Fitting a nanobody to the helices and loops of a DUF2255 protein

The site on this DUF2255 domain-containing protein posed two chemical problems at once. Its helices exposed nonpolar side chains, while the neighbouring strand and loops presented charges and backbone groups that would lose their water on burial. A nanobody had to cover the first surface and supply polar partners for the second.

Target sequence: MTVQELETLVQSKKVHQIRCGDHRFIDITIVATEGRFFVRQYKFRKRSWYDAFLVNPEGAMKIGDLEVEIKGVVPDDIDQVNPKVNKAYRKLLGLIYPAMRLTYDTKKHEASTLELVPTL

Starting nanobody: QVQLQESGGGLVQPGGSLRLSCAASGRTISRYPMSWFRQAPGKEREFVAVAGPNGGSTFYADSVQGRFTVSRDDAKNTVYLQMNSLKPEDTAVYYCAIFEVDGGDGIIDYWGQGTQVTVSA

This is the structural model for those sequences.
């Protein structure tokens, strides 16, 4: 499977699943742009999936029945990629995303950008 | 799941007022932001207003700021849009929407079927 095929599958639905290490799969919105995959927090509670990936980057994402091994990492170009990630969320979620940004902590949301690097 | 039912639309003269309601069923909505959108014929759907769950923070599109007021009655599981000083350009189908952030940061959105507002002399 190509990265472009995976990108198309990720973009086909608003909610997919991820798993860090041996934890269970959780529902999450995944966005894709320029062959890269990203997730962000909207709830900033302790023992989050975000914190789990900082300790153990190994995991998987599940797109329908397809399971893809990933590494969850903070992108080293987060400041450059965040505007593109914003656009990817806007494209996927439509008008609901700007409304969400008005009602949630935008700085924390953008700071929580985690990249999912697939092993294909 | 959550179902949203808009009401209160109709025909009104320029300068008039209408109050739209959006009743939610299936779940208590007090912890979710509640939003209004509208779509005029031949145009893209656009944001109108949002009422936040905590603190009652509200936000408006520039085109309606000062004329429209969004509010919520969490005891009735309902959100309102008070529309004053209505103009012909406010003619549209008005949609209520909520978004839910799931426990894993999944975004789920729910939309009503819409209610027609027509502002005409």
């Amino acid at each position: 499977m190509t990265v472009q095929e995976l990108e198309t599958l990720v973009q086909s639905k608003k909610v997919h699943q991820i798993r860090c290490g041996d934890h269970r799969f959780i529902d999450i919105t995944i966005v894709a742009t320029e062959g890269r995959f990203f997730v962000r927090q909207y709830k900033f509670r302790k023992r989050s999936w975000y914190d789990a990936f900082l300790v153990n980057p190994e995991g998987a994402m599940k797109i329908g029945d397809l399971e893809v091994e990933i590494k969850g990492v903070v992108p080293d170009d987060i400041d450059q990629v965040n505007p593109k990630v914003n656009k990817a969320y806007r494209k996927l979620l439509g008008l609901i995303y700007p409304a969400m940004r008005l009602t949630y902590d935008t700085k924390k949301h953008e700071a929580s950008t985690l990249e999912l690097v697939p092993t294909l | 799941q959550v179902q949203l039912q808009e009401s209160g639309g109709g025909l009104v003269q320029p300068g008039g007022s209408l109050r739209l309601s959006c009743a939610a069923s299936g779940r208590t909505i007090s912890r979710y932001p509640m939003s209004w959108f509208r779509q005029a014929p031949g145009k893209e759907r656009e944001f109108v207003a949002v009422a936040g769950p905590n603190g009652g923070s509200t936000f408006y599109a520039d085109s309606v700021q000062g004329r429209f007021t969004v509010s919520r009655d969490d005891a009735k599981n309902t959100v309102y849009l008070q529309m004053n000083s209505l103009k012909p350009e406010d003619t549209a189908v008005y949609y209520c929407a909520i978004f839910e952030v799931d426990g894993g940061d999944g975004i789920i959105d729910y939309w009503g079927q819409g209610t027609q507002v027509t502002v005409s002399a």

Residues are numbered sequentially along each chain, without an antibody numbering scheme. All structures and binding outcomes were computed, and none was tested by experiment.

At the start, binder residues P33 in CDR1, V50 and F59 in CDR2, and F37, F47 and W111 in the framework lay against the helical stretch from target L95 to T103. CDR3 reached from that stretch into the loops. Each mutant was compared with its parent, the best design up to that point.

1. D109F, in CDR3, was predicted to bind worse than the parent. The aspartate had formed a salt bridge with target K14 and rested against target I96. The mutant could not be placed reliably, so its contacts were unknown, but a nonpolar ring was plausibly a poor neighbour for the lysine. The parent was retained.

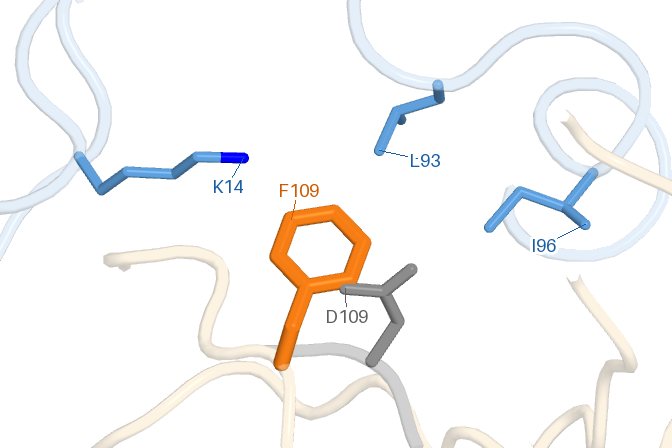
D109F is shown with the old side chain in gray, the new one in orange, and target K14, L93 and I96 in blue. Here and below, any dashes link polar atoms that lie close in one sampled model; some don't hold up in repeat predictions, and the text doesn't count them.

2. D105N, in CDR3, came out behind in the prediction and was dropped. D105 had hydrogen-bonded to target W49 and the backbone of target Y42 and K43, while its own backbone paired with that of target T29. No dependable binding geometry emerged for the mutant. Asparagine has a similar size but trades a charged acceptor for a neutral donor, which suggested that this niche preferred a carboxylate.

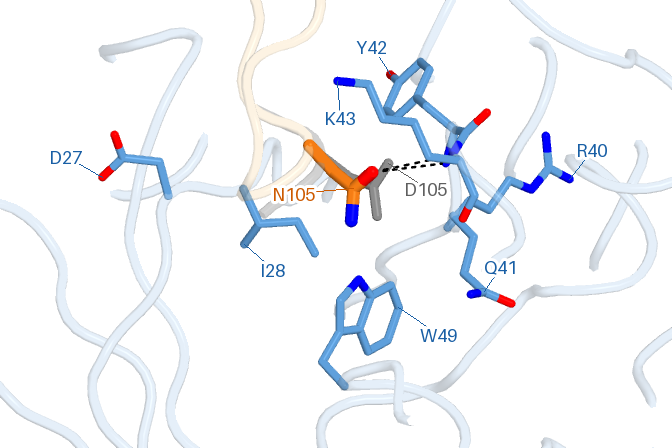
D105N is shown among target Q41, Y42, K43 and W49.

3. With F99I in CDR3, predicted binding was greatly improved. Phenylalanine had touched target I96, A99 and M100, whereas isoleucine kept only I96 and M100. Elsewhere, binder P33 gained target Y104, binder F59 gained target T103, and binder I108 gained target V15. The smaller side chain may have let the surrounding surfaces settle closer together. This mutant became the parent.

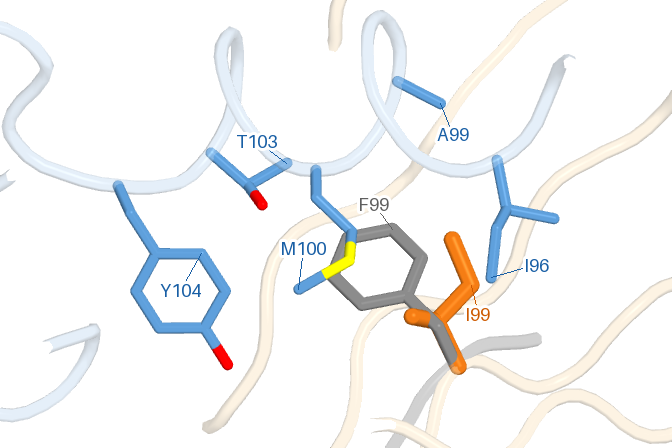
F99I is shown beside target I96, A99, M100, T103 and Y104.

4. P53R, in CDR2, was far inferior by the score and was discarded. Proline had only grazed target T103 and Y104, and arginine found no lasting partner. Binder P33, F47 and V50 lost target Y104, L102 and T103, respectively, while new contacts formed with target P98, A99 and R101. The proline probably mattered by shaping its loop, since the effects spread well beyond its own contacts.

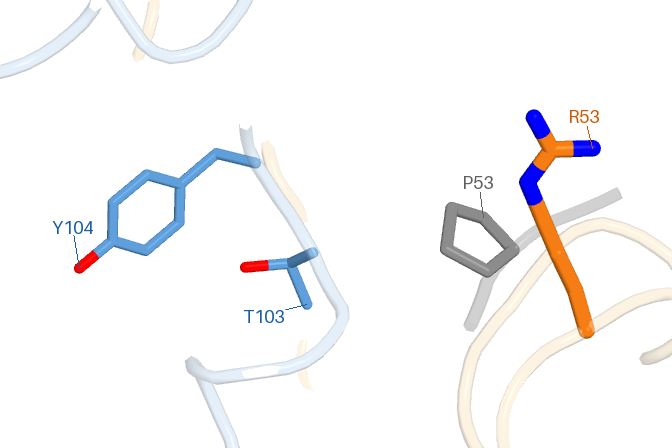
P53R is shown near target T103 and Y104.

5. P53R+G104F, spanning CDR2 and CDR3, was predicted to bind much more weakly. Binder G104 had skimmed target I26, D27, I28 and W49, and P53 had been similarly peripheral. The mutant's position on the target was uncertain. Because P53R alone had already caused a large setback, little could be inferred about G104F. Neither mutation was kept.

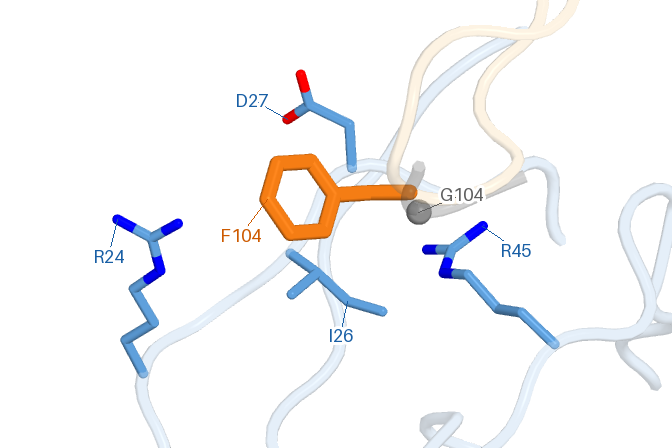
G104F is shown with target R24, I26, D27 and R45.

6. P33M+I108Y, spanning CDR1 and CDR3, came out ahead in the prediction. Methionine preserved the proline's contact with target T103 and exchanged target Y104 for M100. Tyrosine stayed against target V15, as isoleucine had, and added a hydrogen bond to target D27. Either the longer nonpolar reach or the new polar bond could have helped, and their shares could not be separated. Both joined F99I in the parent.

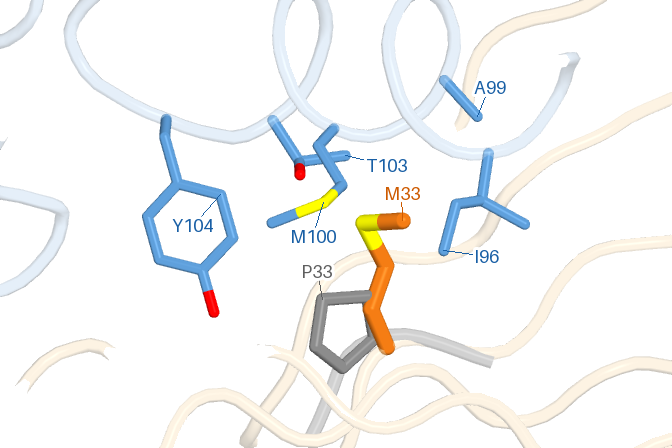
P33M is shown beside target A99, M100, T103 and Y104.

7. D102F+D105A, both in CDR3, sharply reduced predicted binding and was rejected. D102F removed a negative charge from beside target D27, which in principle relieves repulsion. D105A, however, removed the side chain that had bonded to target Y42, K43 and W49. No trustworthy complex was obtained. Given the D105N result, alanine was the likelier cause, although neither mutation was tested alone.

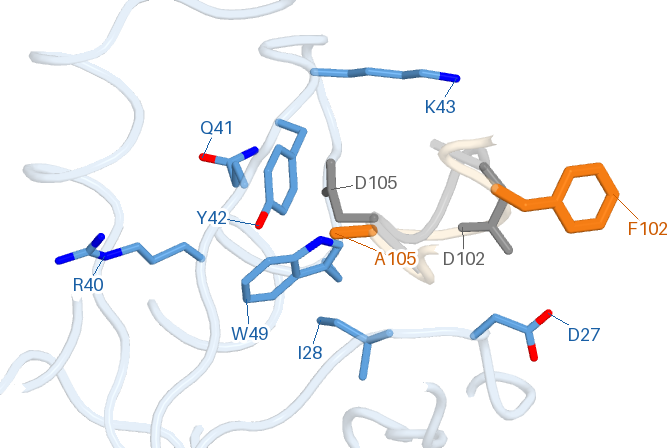
D102F+D105A is shown with target D27, Q41, Y42, K43 and W49.

8. D109F, made on the parent carrying P33M+F99I+I108Y, was predicted to bind more weakly. The ring lay against target K14 and I96, as aspartate had, but the salt bridge was gone. The framework also shifted: binder F37 and R45 left target L95, and binder F47 moved from target A99 to L95 and I96. Nonpolar contact apparently could not replace a polar interaction here, and D109 stayed.

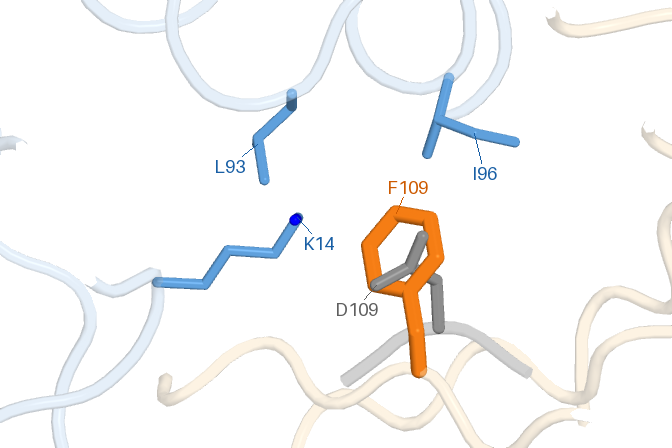
D109F is shown next to target K14, L93 and I96.

9. F59Y+D105T, spanning CDR2 and CDR3, was inferior by the score and was set aside. Tyrosine maintained the contacts with target L102 and T103 and added a hydrogen bond to the L102 backbone. Threonine preserved the bonds to target T29 and W49 but lost those to the backbone of target Y42 and K43. That loss offered an explanation consistent with the other D105 mutants, while the effect of F59Y remained unresolved.

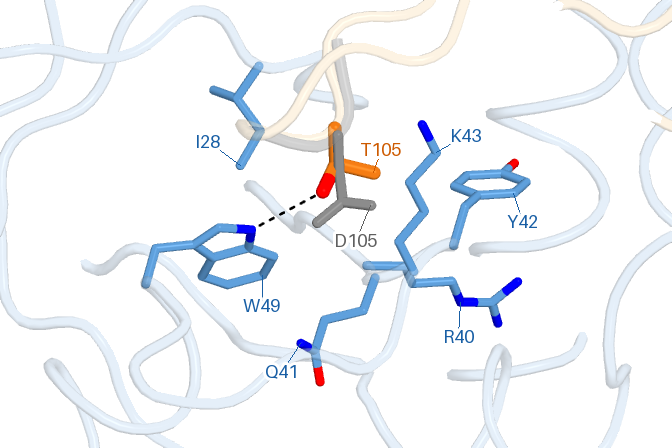
D105T is shown among target Q41, Y42, K43 and W49.

10. G106F+Y108F, both in CDR3, came out far behind in the prediction. Binder G106 had lightly brushed target V15, D27, I28 and T29, where a ring might have found too little room. Y108F also removed the hydroxyl available to bond with target D27. Without a reliable placement of the mutant, neither explanation could be confirmed. The parent was unchanged.

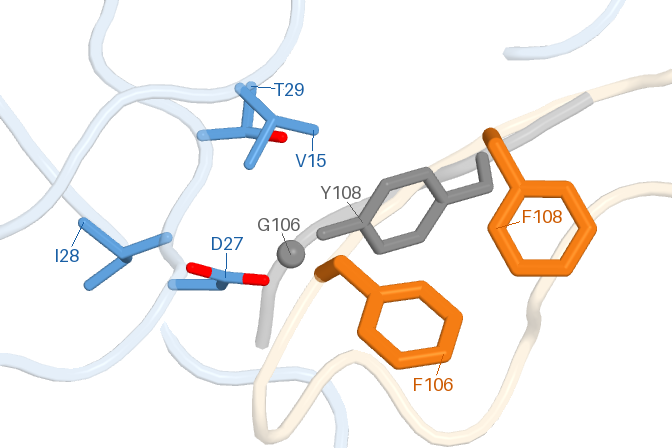
G106F+Y108F is shown laid onto the parent's pose, with target V15, D27, I28 and T29.

11. D109Q, in CDR3, left predicted binding essentially unchanged. Glutamine still touched target K14 and I96, and in place of the salt bridge it hydrogen-bonded to the backbone of target L93. The negative charge therefore seemed dispensable when another polar interaction replaced it, something the phenylalanine side chain could not offer. With no clear gain, the parent kept D109.

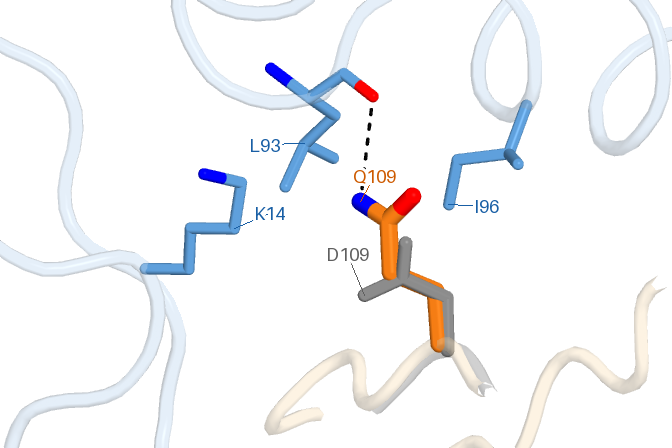
D109Q is shown with target K14, L93 and I96.

12. I107Y, in CDR3, was predicted to bind far worse and was not kept. Isoleucine had nestled among target Y42, L93 and M100, with its backbone bonded to target T29, thus linking the helical and loop regions of the site. The mutant had no well-defined position. A long aromatic side chain with a polar tip was probably ill suited to that recess.

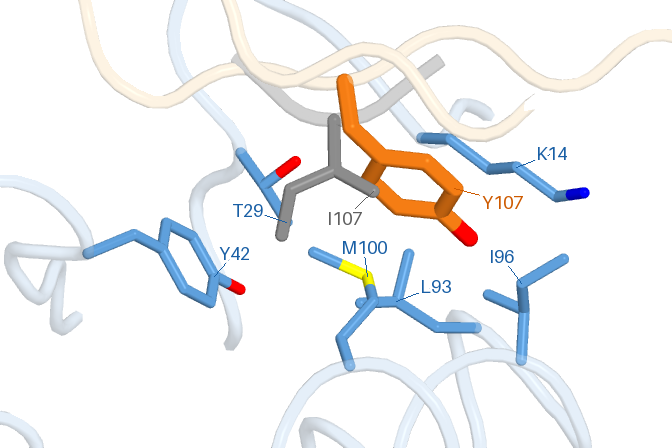
I107Y is shown among target T29, Y42, L93 and M100.

13. With V101Y in CDR3, predicted binding was greatly reduced. Valine had contacted target Y42 and K43 and made a backbone hydrogen bond to K43. Tyrosine touched target Y42 and M100 but lost K43 altogether. Binder G106 gained a backbone bond to target D27, while binder F59 lost target T103. The larger residue appeared to displace the loop, and valine was retained.

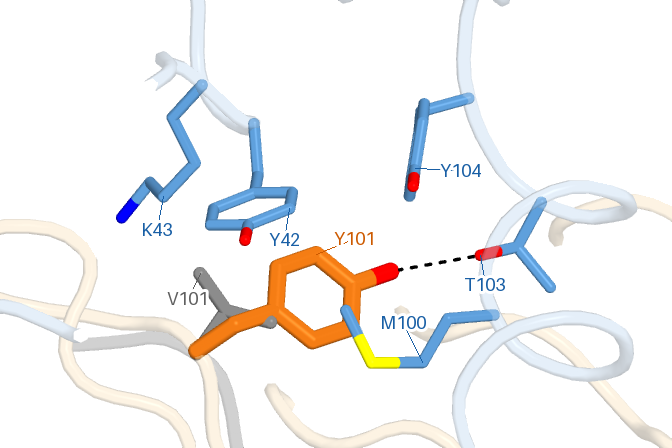
V101Y is shown with target Y42, K43, M100, T103 and Y104.

14. G103D, in CDR3, was predicted to bind more tightly. Glycine had made no persistent contact. Aspartate formed a salt bridge with target K43, lay against target R45 and hydrogen-bonded to that arginine through its own backbone. Placing an acid beside two basic residues was the likely source of the gain, and G103D was carried into the parent.

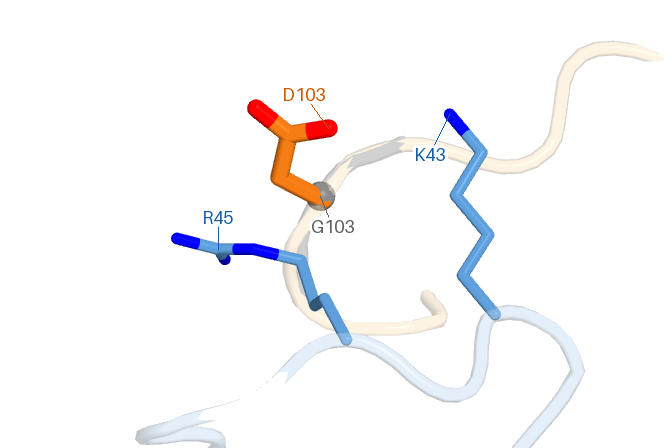
G103D is shown beside target K43 and R45.

15. D102N+G104F, both in CDR3, came out about level in the prediction. Asparagine replaced the like-charge approach to target D27 with a hydrogen bond to its backbone. Phenylalanine kept the glycine's backbone bond to target W49 and added contact with target I26. These contacts looked favorable and did not explain the lack of improvement. Position 104 could accommodate a ring in this setting, but the pair was not adopted.

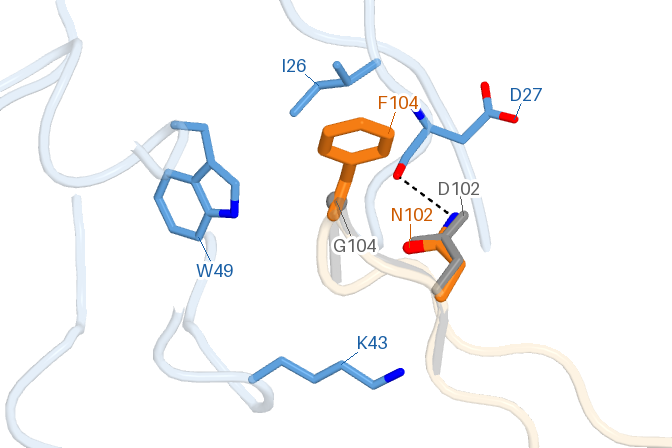
D102N+G104F is shown with target I26, D27, K43 and W49.

16. F59L, in CDR2, was inferior by the score. Phenylalanine had covered target L102 and T103, whereas leucine met target R101 and L102. Binder F47, V50 and I99 lost target L102, T103 and M100, respectively, although new contacts arose with target L95, P98 and T103. The broad ring may have helped hold this face in register, and it remained in the parent.

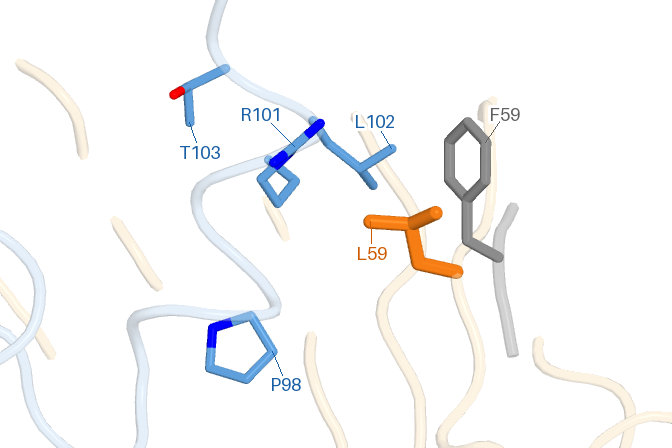
F59L is shown near target P98, R101, L102 and T103.

17. D109F, made on the parent that now included G103D, was predicted to bind much worse and was rejected. Contact with target K14 and I96 again survived without the salt bridge. Binder F37 and R45 again lost target L95, and binder F47 moved from target A99 to L95 and I96. The repeated pattern suggested that the ring disturbed the seating of the framework, though it did not explain why the penalty was larger here.

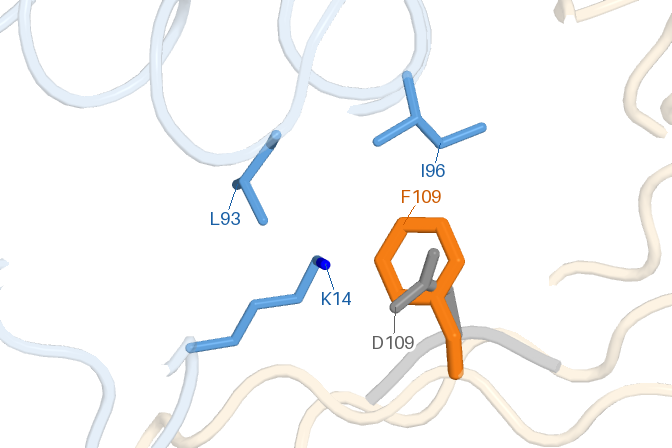
D109F is shown alongside target K14, L93 and I96.

The best design carried P33M+F99I+G103D+I108Y. It was predicted to bind far better than the starting nanobody, and its interface was modelled with confidence.

Final sequence: QVQLQESGGGLVQPGGSLRLSCAASGRTISRYMMSWFRQAPGKEREFVAVAGPNGGSTFYADSVQGRFTVSRDDAKNTVYLQMNSLKPEDTAVYYCAIIEVDDGDGIYDYWGQGTQVTVSA

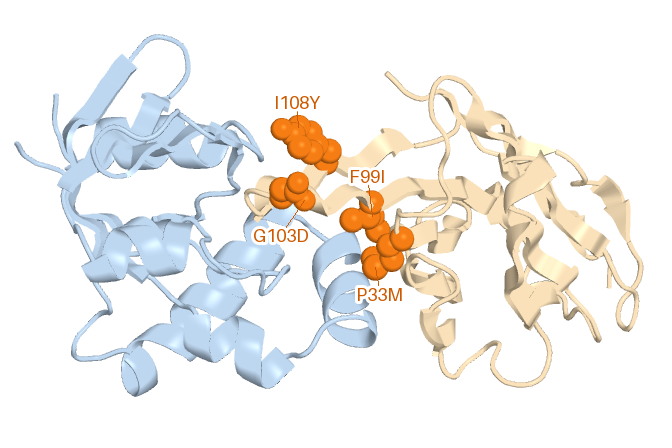
The final complex is shown with the target in pale blue, the binder in pale orange, and the side chains that differ from the start as orange spheres.

Against the target's helical stretch from L95 to T103, the predictions favored a nonpolar surface built from binder M33, F37, F47, V50, F59, I99 and W111. Shape mattered within that surface, since isoleucine was preferred to phenylalanine at binder position 99, while phenylalanine was preferred to leucine at 59. Where the helices met the loops, the compact, branched side chains of binder V101 and I107 were favored.

Against the target's loops, the predictions favored well-placed polar groups in CDR3. These were aspartate at 105 for target W49 and the backbone of Y42 and K43, aspartate at 103 for target K43 and R45, and aspartate or glutamine at 109 beside target K14. Binder Y108, bonded to target D27, was favored together with M33, with no separate credit for either.

The predictions argued against replacing binder D105, placing tyrosine at 101 or 107, placing phenylalanine at 109, or exchanging P53 for arginine. The combination G106F+Y108F was also disfavored. Overall, they favored side chains that fitted the available space and preserved the hydrogen bonds between CDR3 and the target's loops.